The target is an SRPBCC family protein from Bacteroidota: MGARSTETGQVTNTTDREIVTTRIIEAQRELVWKAFTDPKALAQWYGPNGFKLTTKVFEFEEGGDWIFVMHSPDGRDYPNWVQFRTITRPARIMHDHGADEGEVMFRAEITFDDLGDRTRVTLRSVFSTKEALEVVVREHGAVEGAKQTLARLDEYLKQIRNNG

The starting antibody Fv, with heavy (HC) and light (LC) chains each numbered sequentially: VH: EVKLQESGGGLVQPGGSLKLSCATSGFAFDFYYMYWVRQTPEKRLEWVAYITDEEYSPYYPDTVKGRFTISRDNAKNTLYLQMSRLKSEDTAMYYCARGMMGRGMAYWGQGTTVTVSS VL: DIVLTQSPSSLSASLGDTITITCHASQNVGKSLSWYQQKPGNIPKLLIYKASYLFTGVPSRFSGSGSGTGFTLTISSLQPEDIATYYCQQQYKNTVTFGGGTKLEIK

In silico complex, binder last:
Amino acid sequence: MGARSTETGQVTNTTDREIVTTRIIEAQRELVWKAFTDPKALAQWYGPNGFKLTTKVFEFEEGGDWIFVMHSPDGRDYPNWVQFRTITRPARIMHDHGADEGEVMFRAEITFDDLGDRTRVTLRSVFSTKEALEVVVREHGAVEGAKQTLARLDEYLKQIRNNG
Amino acid sequence: EVKLQESGGGLVQPGGSLKLSCATSGFAFDFYYMYWVRQTPEKRLEWVAYITDEEYSPYYPDTVKGRFTISRDNAKNTLYLQMSRLKSEDTAMYYCARGMMGRGMAYWGQGTTVTVSS
Amino acid sequence: DIVLTQSPSSLSASLGDTITITCHASQNVGKSLSWYQQKPGNIPKLLIYKASYLFTGVPSRFSGSGSGTGFTLTISSLQPEDIATYYCQQQYKNTVTFGGGTKLEIK
Repeated sequence: MGARSTETGQVTNTTDREIVTTRIIEAQRELVWKAFTDPKALAQWYGPNGFKLTTKVFEFEEGGDWIFVMHSPDGRDYPNWVQFRTITRPARIMHDHGADEGEVMFRAEITFDDLGDRTRVTLRSVFSTKEALEVVVREHGAVEGAKQTLARLDEYLKQIRNNG
Repeated sequence: EVKLQESGGGLVQPGGSLKLSCATSGFAFDFYYMYWVRQTPEKRLEWVAYITDEEYSPYYPDTVKGRFTISRDNAKNTLYLQMSRLKSEDTAMYYCARGMMGRGMAYWGQGTTVTVSS
Repeated sequence: DIVLTQSPSSLSASLGDTITITCHASQNVGKSLSWYQQKPGNIPKLLIYKASYLFTGVPSRFSGSGSGTGFTLTISSLQPEDIATYYCQQQYKNTVTFGGGTKLEIK
């Protein structure tokens, strides 16, 4: 089965306030890891279709911050603040994510399963409340956005292979 | 709105026990470390205990280790401090606080007073 | 345990001054150092965390700097509402300690 039950770990009963998205990425795990940990790479692939990002702070270490703005295709800006909690290279990143400091909208766990020349990436997002999840699903298309984000990662890594 | 409300303070004799509670609302309690911090009559701030979010790992300074027990009930969004073998130097205002390692404590309750006096 | 030593213990300054308060840690705490303001009769209020991050809603005339063992809180353009006691606090690993406080008065 996909990575949900075996790869997301076990947390206290959060199934009513989480989104889990999995994709097999056509790249070795080390290359996939690098794409998540390099702000220049993140600027090229991270986010739903049509979004771009600008990073203000990127401190990839436990206790570090990633502070950035997502620029939507319609010209709106969305501030983002990530706080890295656990980093187990090259297999797992756990971080808190919100718009502003100190207020966690969701907790994200990213896992990277080694499939040889490919990698299974799982994004698990646990929202602060069920209501918060419902808002982002209904009003912002969070499930489709997460799928698009992983599709963009896959395409980015294919382009890197072709260029060099 | 983030809310923290302490209760259970009072007057107790040396050697006695008290259990403090901190009821919380307005945030995902299981996403945060929770702290007890006290302020002495001399206005010194002293950390008393903290407990981690997922592992429920408690930490204490030597001054209270073995006498105080921090616990959390994530289903009730409530933090506890069981205090035993109280001494006069435990007299203080006891605050609960929400924080995260290395990021300070941004939200504090109003405190509950513990007075240890014969 | 990690001891935090604040200097000075008290300070008197004029409106409009720039003042500094220092906090020395007995061991390297990286950037895991926070500053709090406590006005008389009030609970402590977070000003700065991770040595230099200004907490939301705190005026920009407050700033923090340092890493390792030496840290500084700077208040520029001192205002009447800045009358308070200021505390530093570390949580580098499993322990939390506070400095002894610095009482600021306006003359």

Every structure and every verdict on binding here comes from computation, not measurement.

The first variant, HC G102Q, outperforms the starting design in silico. This CDR-H3 glycine has no stable contact, whereas glutamine brushes target Glu62 and Gly63. Next door, HC Met101 settles against target Gly63, although LC Tyr49 loses its packing against target Glu101. A closer fit along the loop may explain the gain, and this variant becomes the baseline.

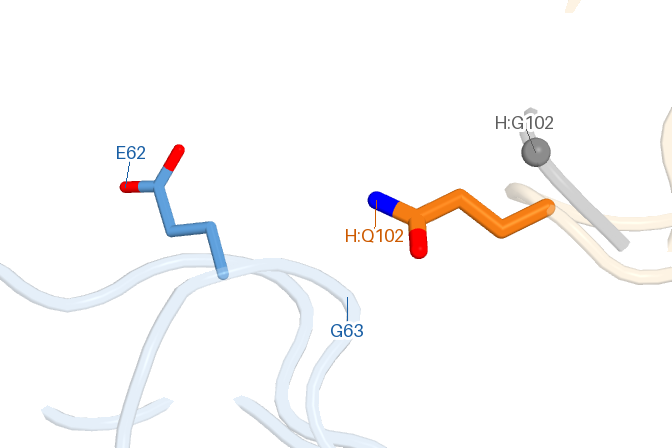
HC G102Q beside target Glu62 and Gly63, with the old residue gray, the new one orange and target residues blue. These views use one predicted model apiece and draw its polar contacts as dashes; a bond that most other predictions lack is treated as absent in the text.

With HC R98N and LC K50Y together, predicted affinity falls sharply. Two salt bridges disappear: HC Arg98 (CDR-H3) to target Glu103, and LC Lys50 (CDR-L2) to target Asp65. The asparagine finds no partner, the tyrosine rests against target Trp81, and the pose shifts, detaching HC Tyr32 from target Gly102 and Val104. Removing positive charge opposite an acidic surface is a plausible cause, though the blame cannot be divided. Neither mutation is kept.

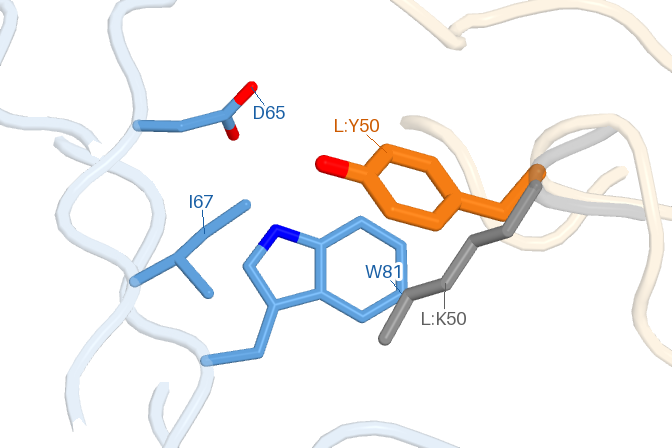
LC K50Y with target Asp65, Ile67 and Trp81, the old binder overlaid on the new pose.

HC A28S, in CDR-H1, is predicted to be harmless. Alanine lies against target Ser128, and serine hydrogen-bonds to it instead, while HC Arg98 gains a bond to the target Gly102 backbone. New hydrogen bonds often just replace bonds to water, which may be why no benefit appears. The baseline keeps alanine.

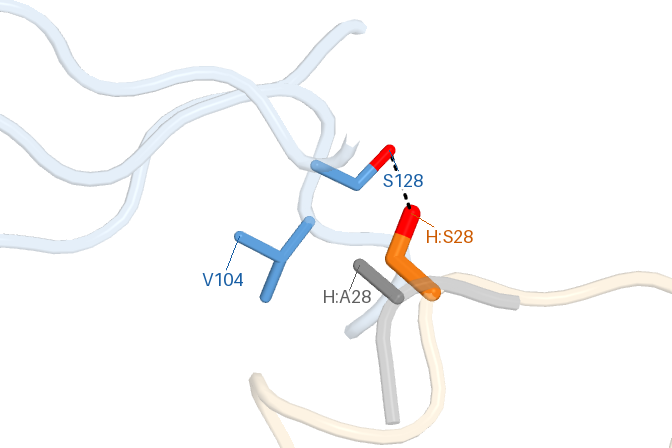
HC A28S with target Val104 and Ser128.

The variant combining LC V29I and LC Y53K is predicted to bind more tightly. In CDR-L2, Tyr53 offers a hydrogen bond to target Glu59, whereas lysine forms salt bridges with both Glu59 and Asp65. Position 29, in CDR-L1, makes no lasting contact with either side chain, and HC Ala28 loses its contact with target Ser128. A positive charge facing two carboxylates is the likelier explanation, but an indirect contribution from isoleucine remains possible. Both mutations enter the baseline.

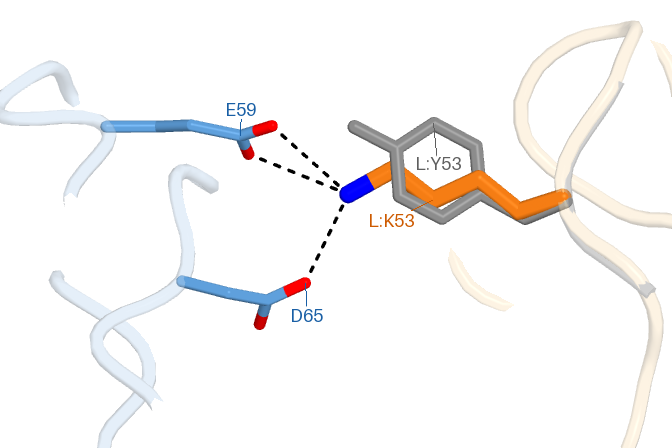
LC Y53K with target Glu59 and Asp65, the old binder overlaid on the new pose.

LC Y49N underperforms badly in silico. This framework tyrosine hydrogen-bonds to target Glu101, which the shorter asparagine apparently cannot reach. The pose shifts and LC Lys53 loses its bridge to target Glu59. New packing by HC Ala28 and Phe31 does not compensate, so the tyrosine stays.

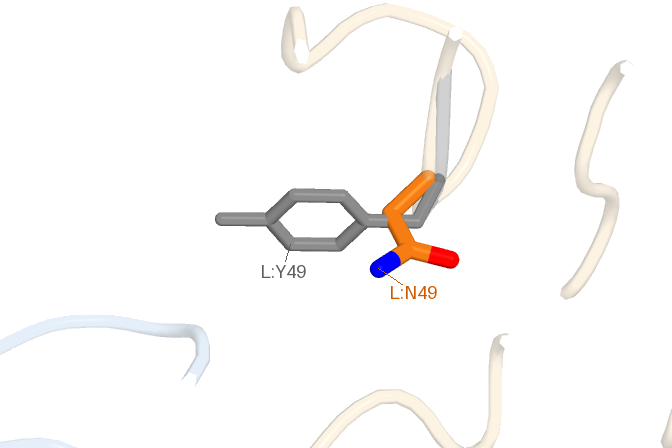
LC Y49N, with the old binder overlaid on the new pose.

Pairing HC Y107N with LC K50Y gives a variant that is far inferior by the score. HC Tyr107, in CDR-H3, hydrogen-bonds to target Glu103, and asparagine does not. LC position 50 trades its bridge to target Asp65 and its bond to the Gly63 backbone for packing against Ile67 and Trp81. The pose moves, and HC Tyr32 loses its bonds to the target backbone. Both variants containing K50Y fare poorly, which casts suspicion on it without isolating it. The pair is discarded.

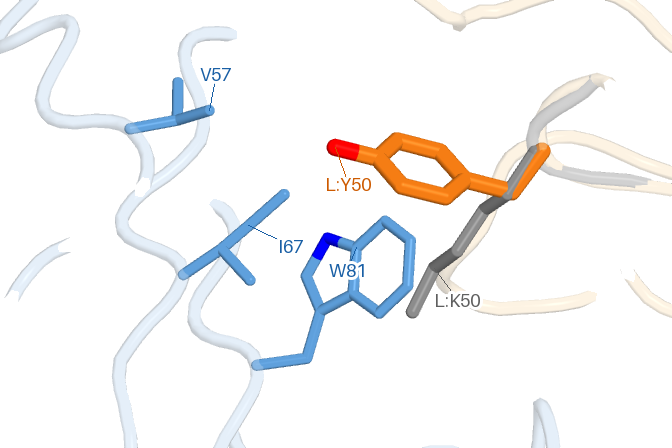
LC K50Y with target Val57, Ile67 and Trp81, the old binder overlaid on the new pose.

HC P58S leaves predicted affinity about level. The CDR-H2 proline has no regular partner, and serine only grazes target Thr8, suggesting a peripheral position. LC Lys53 loses its bridge to target Asp65 at no evident cost. The baseline stands.

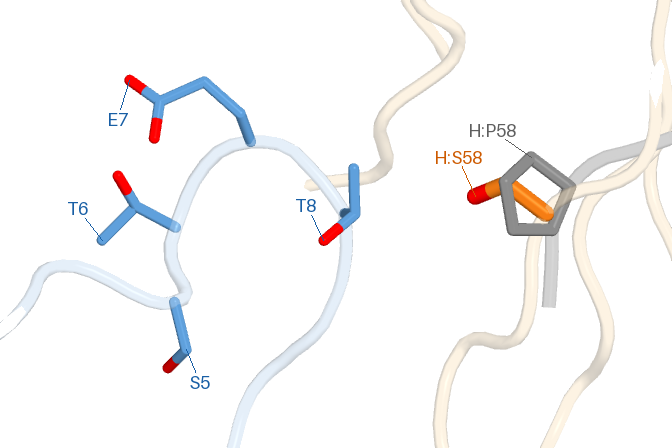
HC P58S with target Ser5, Thr6, Glu7 and Thr8.

HC M100S is predicted to be very harmful. This CDR-H3 methionine nestles against target Trp81 and Gly102, while serine manages just a glancing contact with Gln83. A long, flexible, nonpolar side chain suits a tryptophan surface, and a small polar one probably leaves a gap. Methionine is retained.

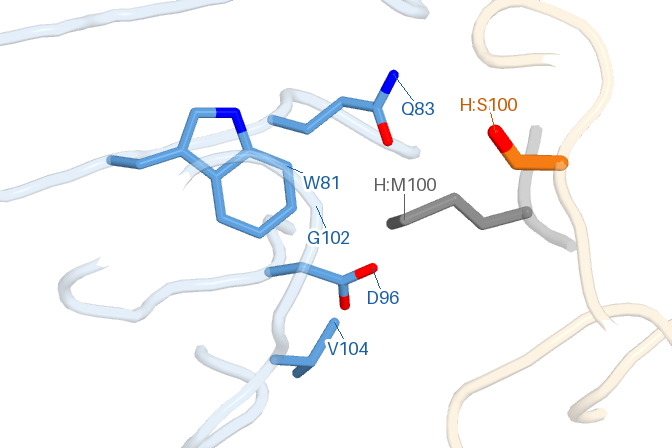
HC M100S with target Trp81, Gln83, Asp96, Gly102 and Val104.

HC P58L performs much like the baseline in silico. Unlike proline, leucine skims target Arg4 and Ser5, and elsewhere HC Arg103 gains packing against target Glu101. Light contact with the target's N-terminal stretch seems to add little, whether polar or nonpolar, and proline remains.

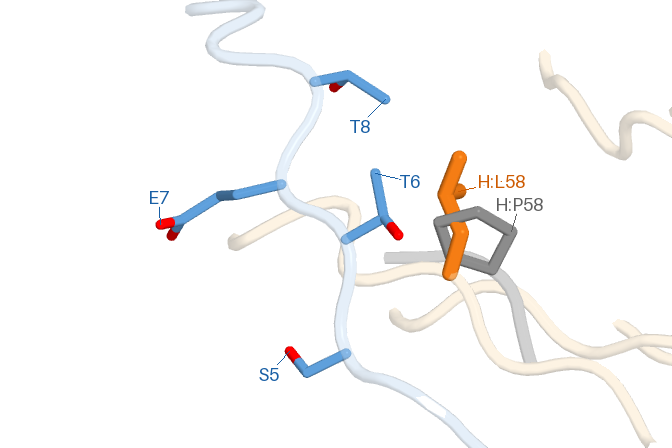
HC P58L with target Ser5, Thr6, Glu7 and Thr8.

When HC Y56G accompanies the reversion LC K53Y, predicted affinity falls. Glycine removes a faint CDR-H2 contact with target Glu7. At LC position 53, the bridges to target Glu59 and Asp65 give way to a hydrogen bond with Glu59, although LC Lys50 picks up a bridge to that glutamate. This again points to the value of LC Lys53, but glycine could also loosen its own loop. Neither mutation is adopted.

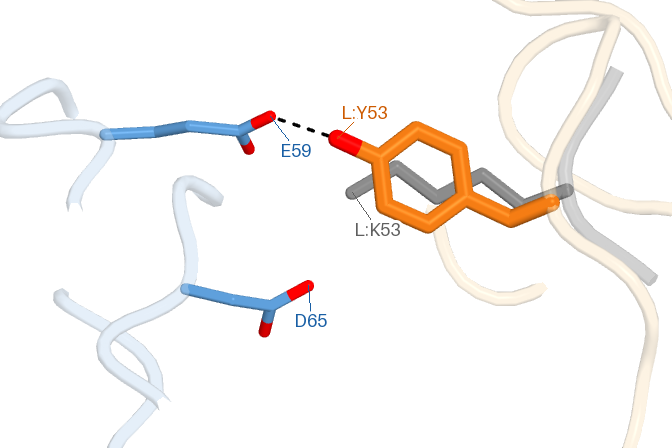
LC K53Y with target Glu59 and Asp65.

HC F31I with HC Y56Q is predicted to bind far more weakly. In the baseline, Phe31 of CDR-H1 sits among target Val104, Phe106, Arg107, Phe127 and Ser128, while HC Tyr56 merely brushes target Glu7. The variant cannot be placed reliably on the target, so its contacts are unknown. Losing the well-packed ring is the more likely cause, and both mutations are dropped.

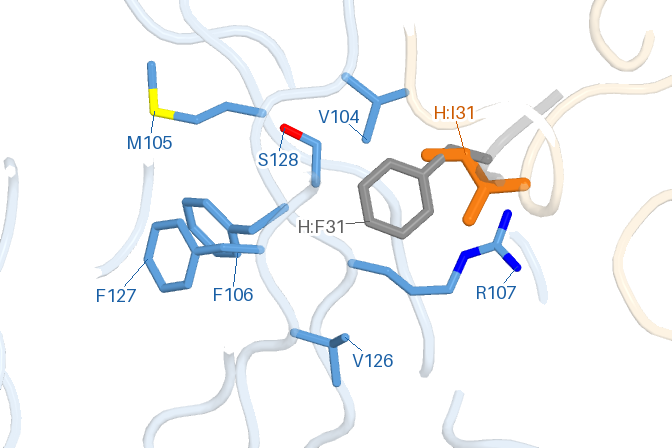
HC F31I with target Val104, Phe106, Arg107, Phe127 and Ser128.

HC F31H plus HC Y59F underperforms by a wide margin in silico. Histidine preserves the backbone hydrogen bond to target Arg107 and the packing against Val104, Phe106 and Ser128, but not that against Arg107 and Phe127. HC position 59, in CDR-H2, has no stable contact before or after. A smaller, more polar ring probably fills this largely nonpolar site less well, though Y59F may contribute. The baseline is unchanged.

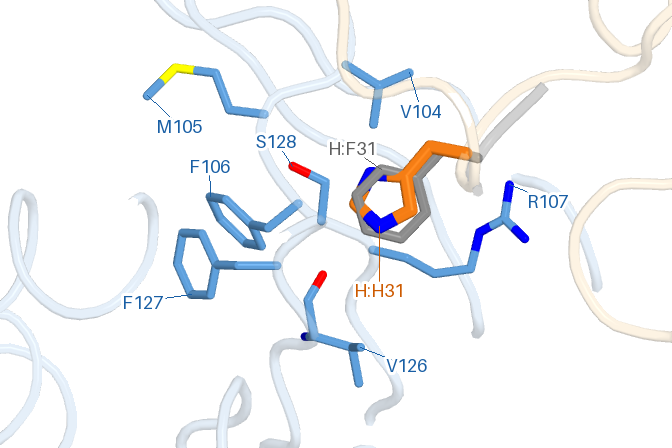
HC F31H with target Val104, Phe106, Arg107, Phe127 and Ser128.

HC D30I, in CDR-H1, is predicted to be helpful. Aspartate forms a salt bridge with target Arg17, and isoleucine gives that up to lean against Ser128. Charged groups pay a price for shedding water, so this bridge may be worth less than the packing that replaces it. Isoleucine joins the baseline.

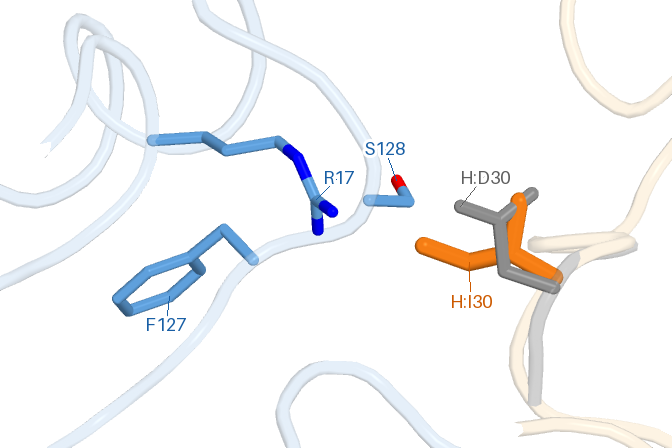
HC D30I with target Arg17, Phe127 and Ser128.

HC R98Q is inferior by the score. Arginine bridges to target Glu103 and hydrogen-bonds to the target Gly102 backbone, and the shorter, neutral glutamine does neither. HC Glu54 also loses its bridge to target Arg107. This single mutation isolates the predicted value of HC Arg98, probably a matter of both charge and reach, and arginine stays.

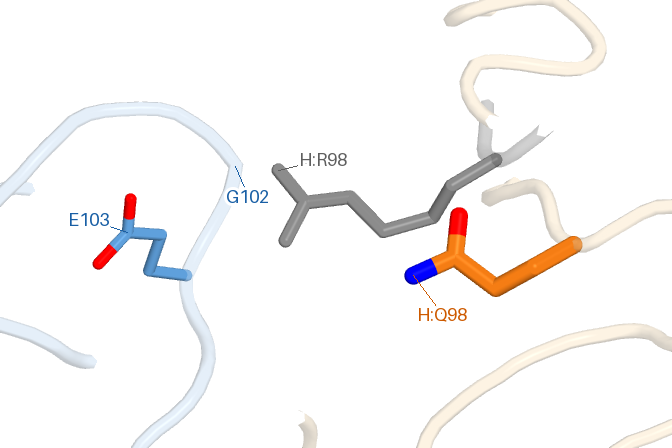
HC R98Q with target Gly102 and Glu103.

With HC M101L, in CDR-H3, predicted affinity hardly moves. Leucine loses methionine's packing against target Glu62 but keeps the backbone hydrogen bond to Gln83, while HC Met100 gains contact with target Val104. The main chain may matter more here than the exact side chain. The mutation is not carried forward.

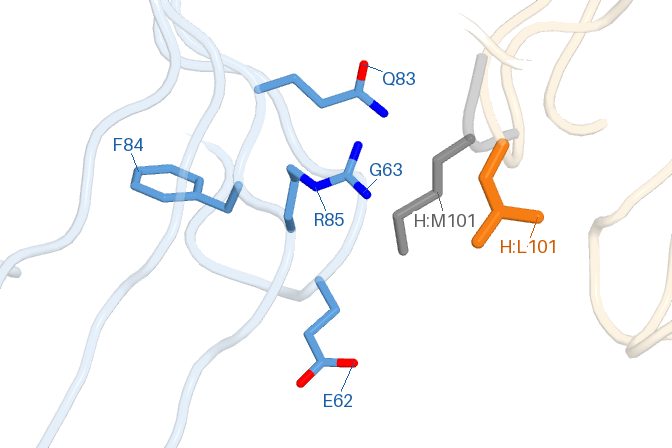
HC M101L with target Glu62, Gly63, Gln83, Phe84 and Arg85.

HC I30R roughly ties with the baseline in silico. Like isoleucine, arginine lies against target Ser128. It adds a hydrogen bond to that residue's backbone and packing against target Arg17, but the neighboring positive charges may offset those gains. Isoleucine remains.

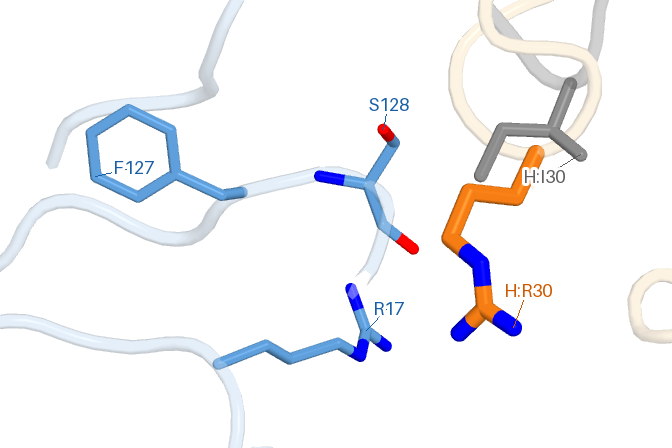
HC I30R with target Arg17, Phe127 and Ser128.

The best design carries HC D30I, HC G102Q, LC V29I and LC Y53K, has a confidently modelled interface, and far outperforms the start in silico: VH: EVKLQESGGGLVQPGGSLKLSCATSGFAFIFYYMYWVRQTPEKRLEWVAYITDEEYSPYYPDTVKGRFTISRDNAKNTLYLQMSRLKSEDTAMYYCARGMMQRGMAYWGQGTTVTVSS VL: DIVLTQSPSSLSASLGDTITITCHASQNIGKSLSWYQQKPGNIPKLLIYKASKLFTGVPSRFSGSGSGTGFTLTISSLQPEDIATYYCQQQYKNTVTFGGGTKLEIK

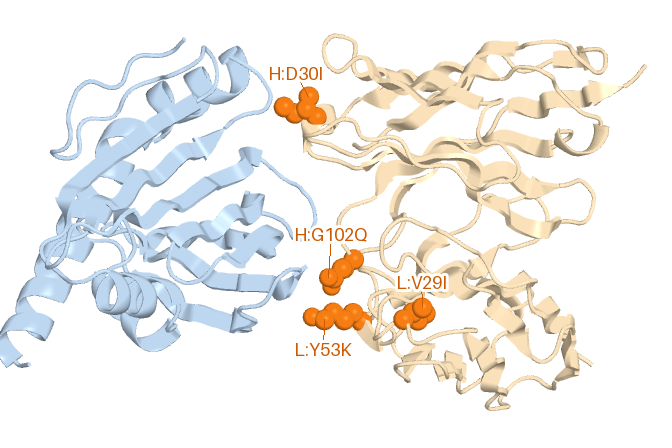
The final complex, with the target pale blue, the binder pale orange and side chains that differ from the start as orange spheres.

Against this target, the predictions favor nonpolar anchors surrounded by complementary charges. The anchors are a phenylalanine at HC 31, beside target Val104, Phe106 and Phe127, and a long nonpolar side chain at HC 100, against target Trp81. The acidic surface is best met by arginine at HC 98, facing target Glu103, and probably by lysines at LC 50 and 53, near target Glu59, Gly63 and Asp65. Tyrosine is favored at LC 49 for reaching target Glu101, as are glutamine over glycine at HC 102 and a side chain at HC 30 that can lie against target Ser128.

In the final model, HC Tyr32 also bonds to the target backbone at Gly102 and Val104, HC Asp53 and Glu54 meet the target's Arg85 and Arg107 patch, and HC Arg103 bridges to target Asp65 and Glu101, though no variant tests these positions. HC 28, 58 and 101 tolerate the substitutions tried without predicted gain. The predictions argue against shrinking the anchors or making them polar, shortening LC Tyr49, and neutralizing the positive charges that face the target's carboxylates.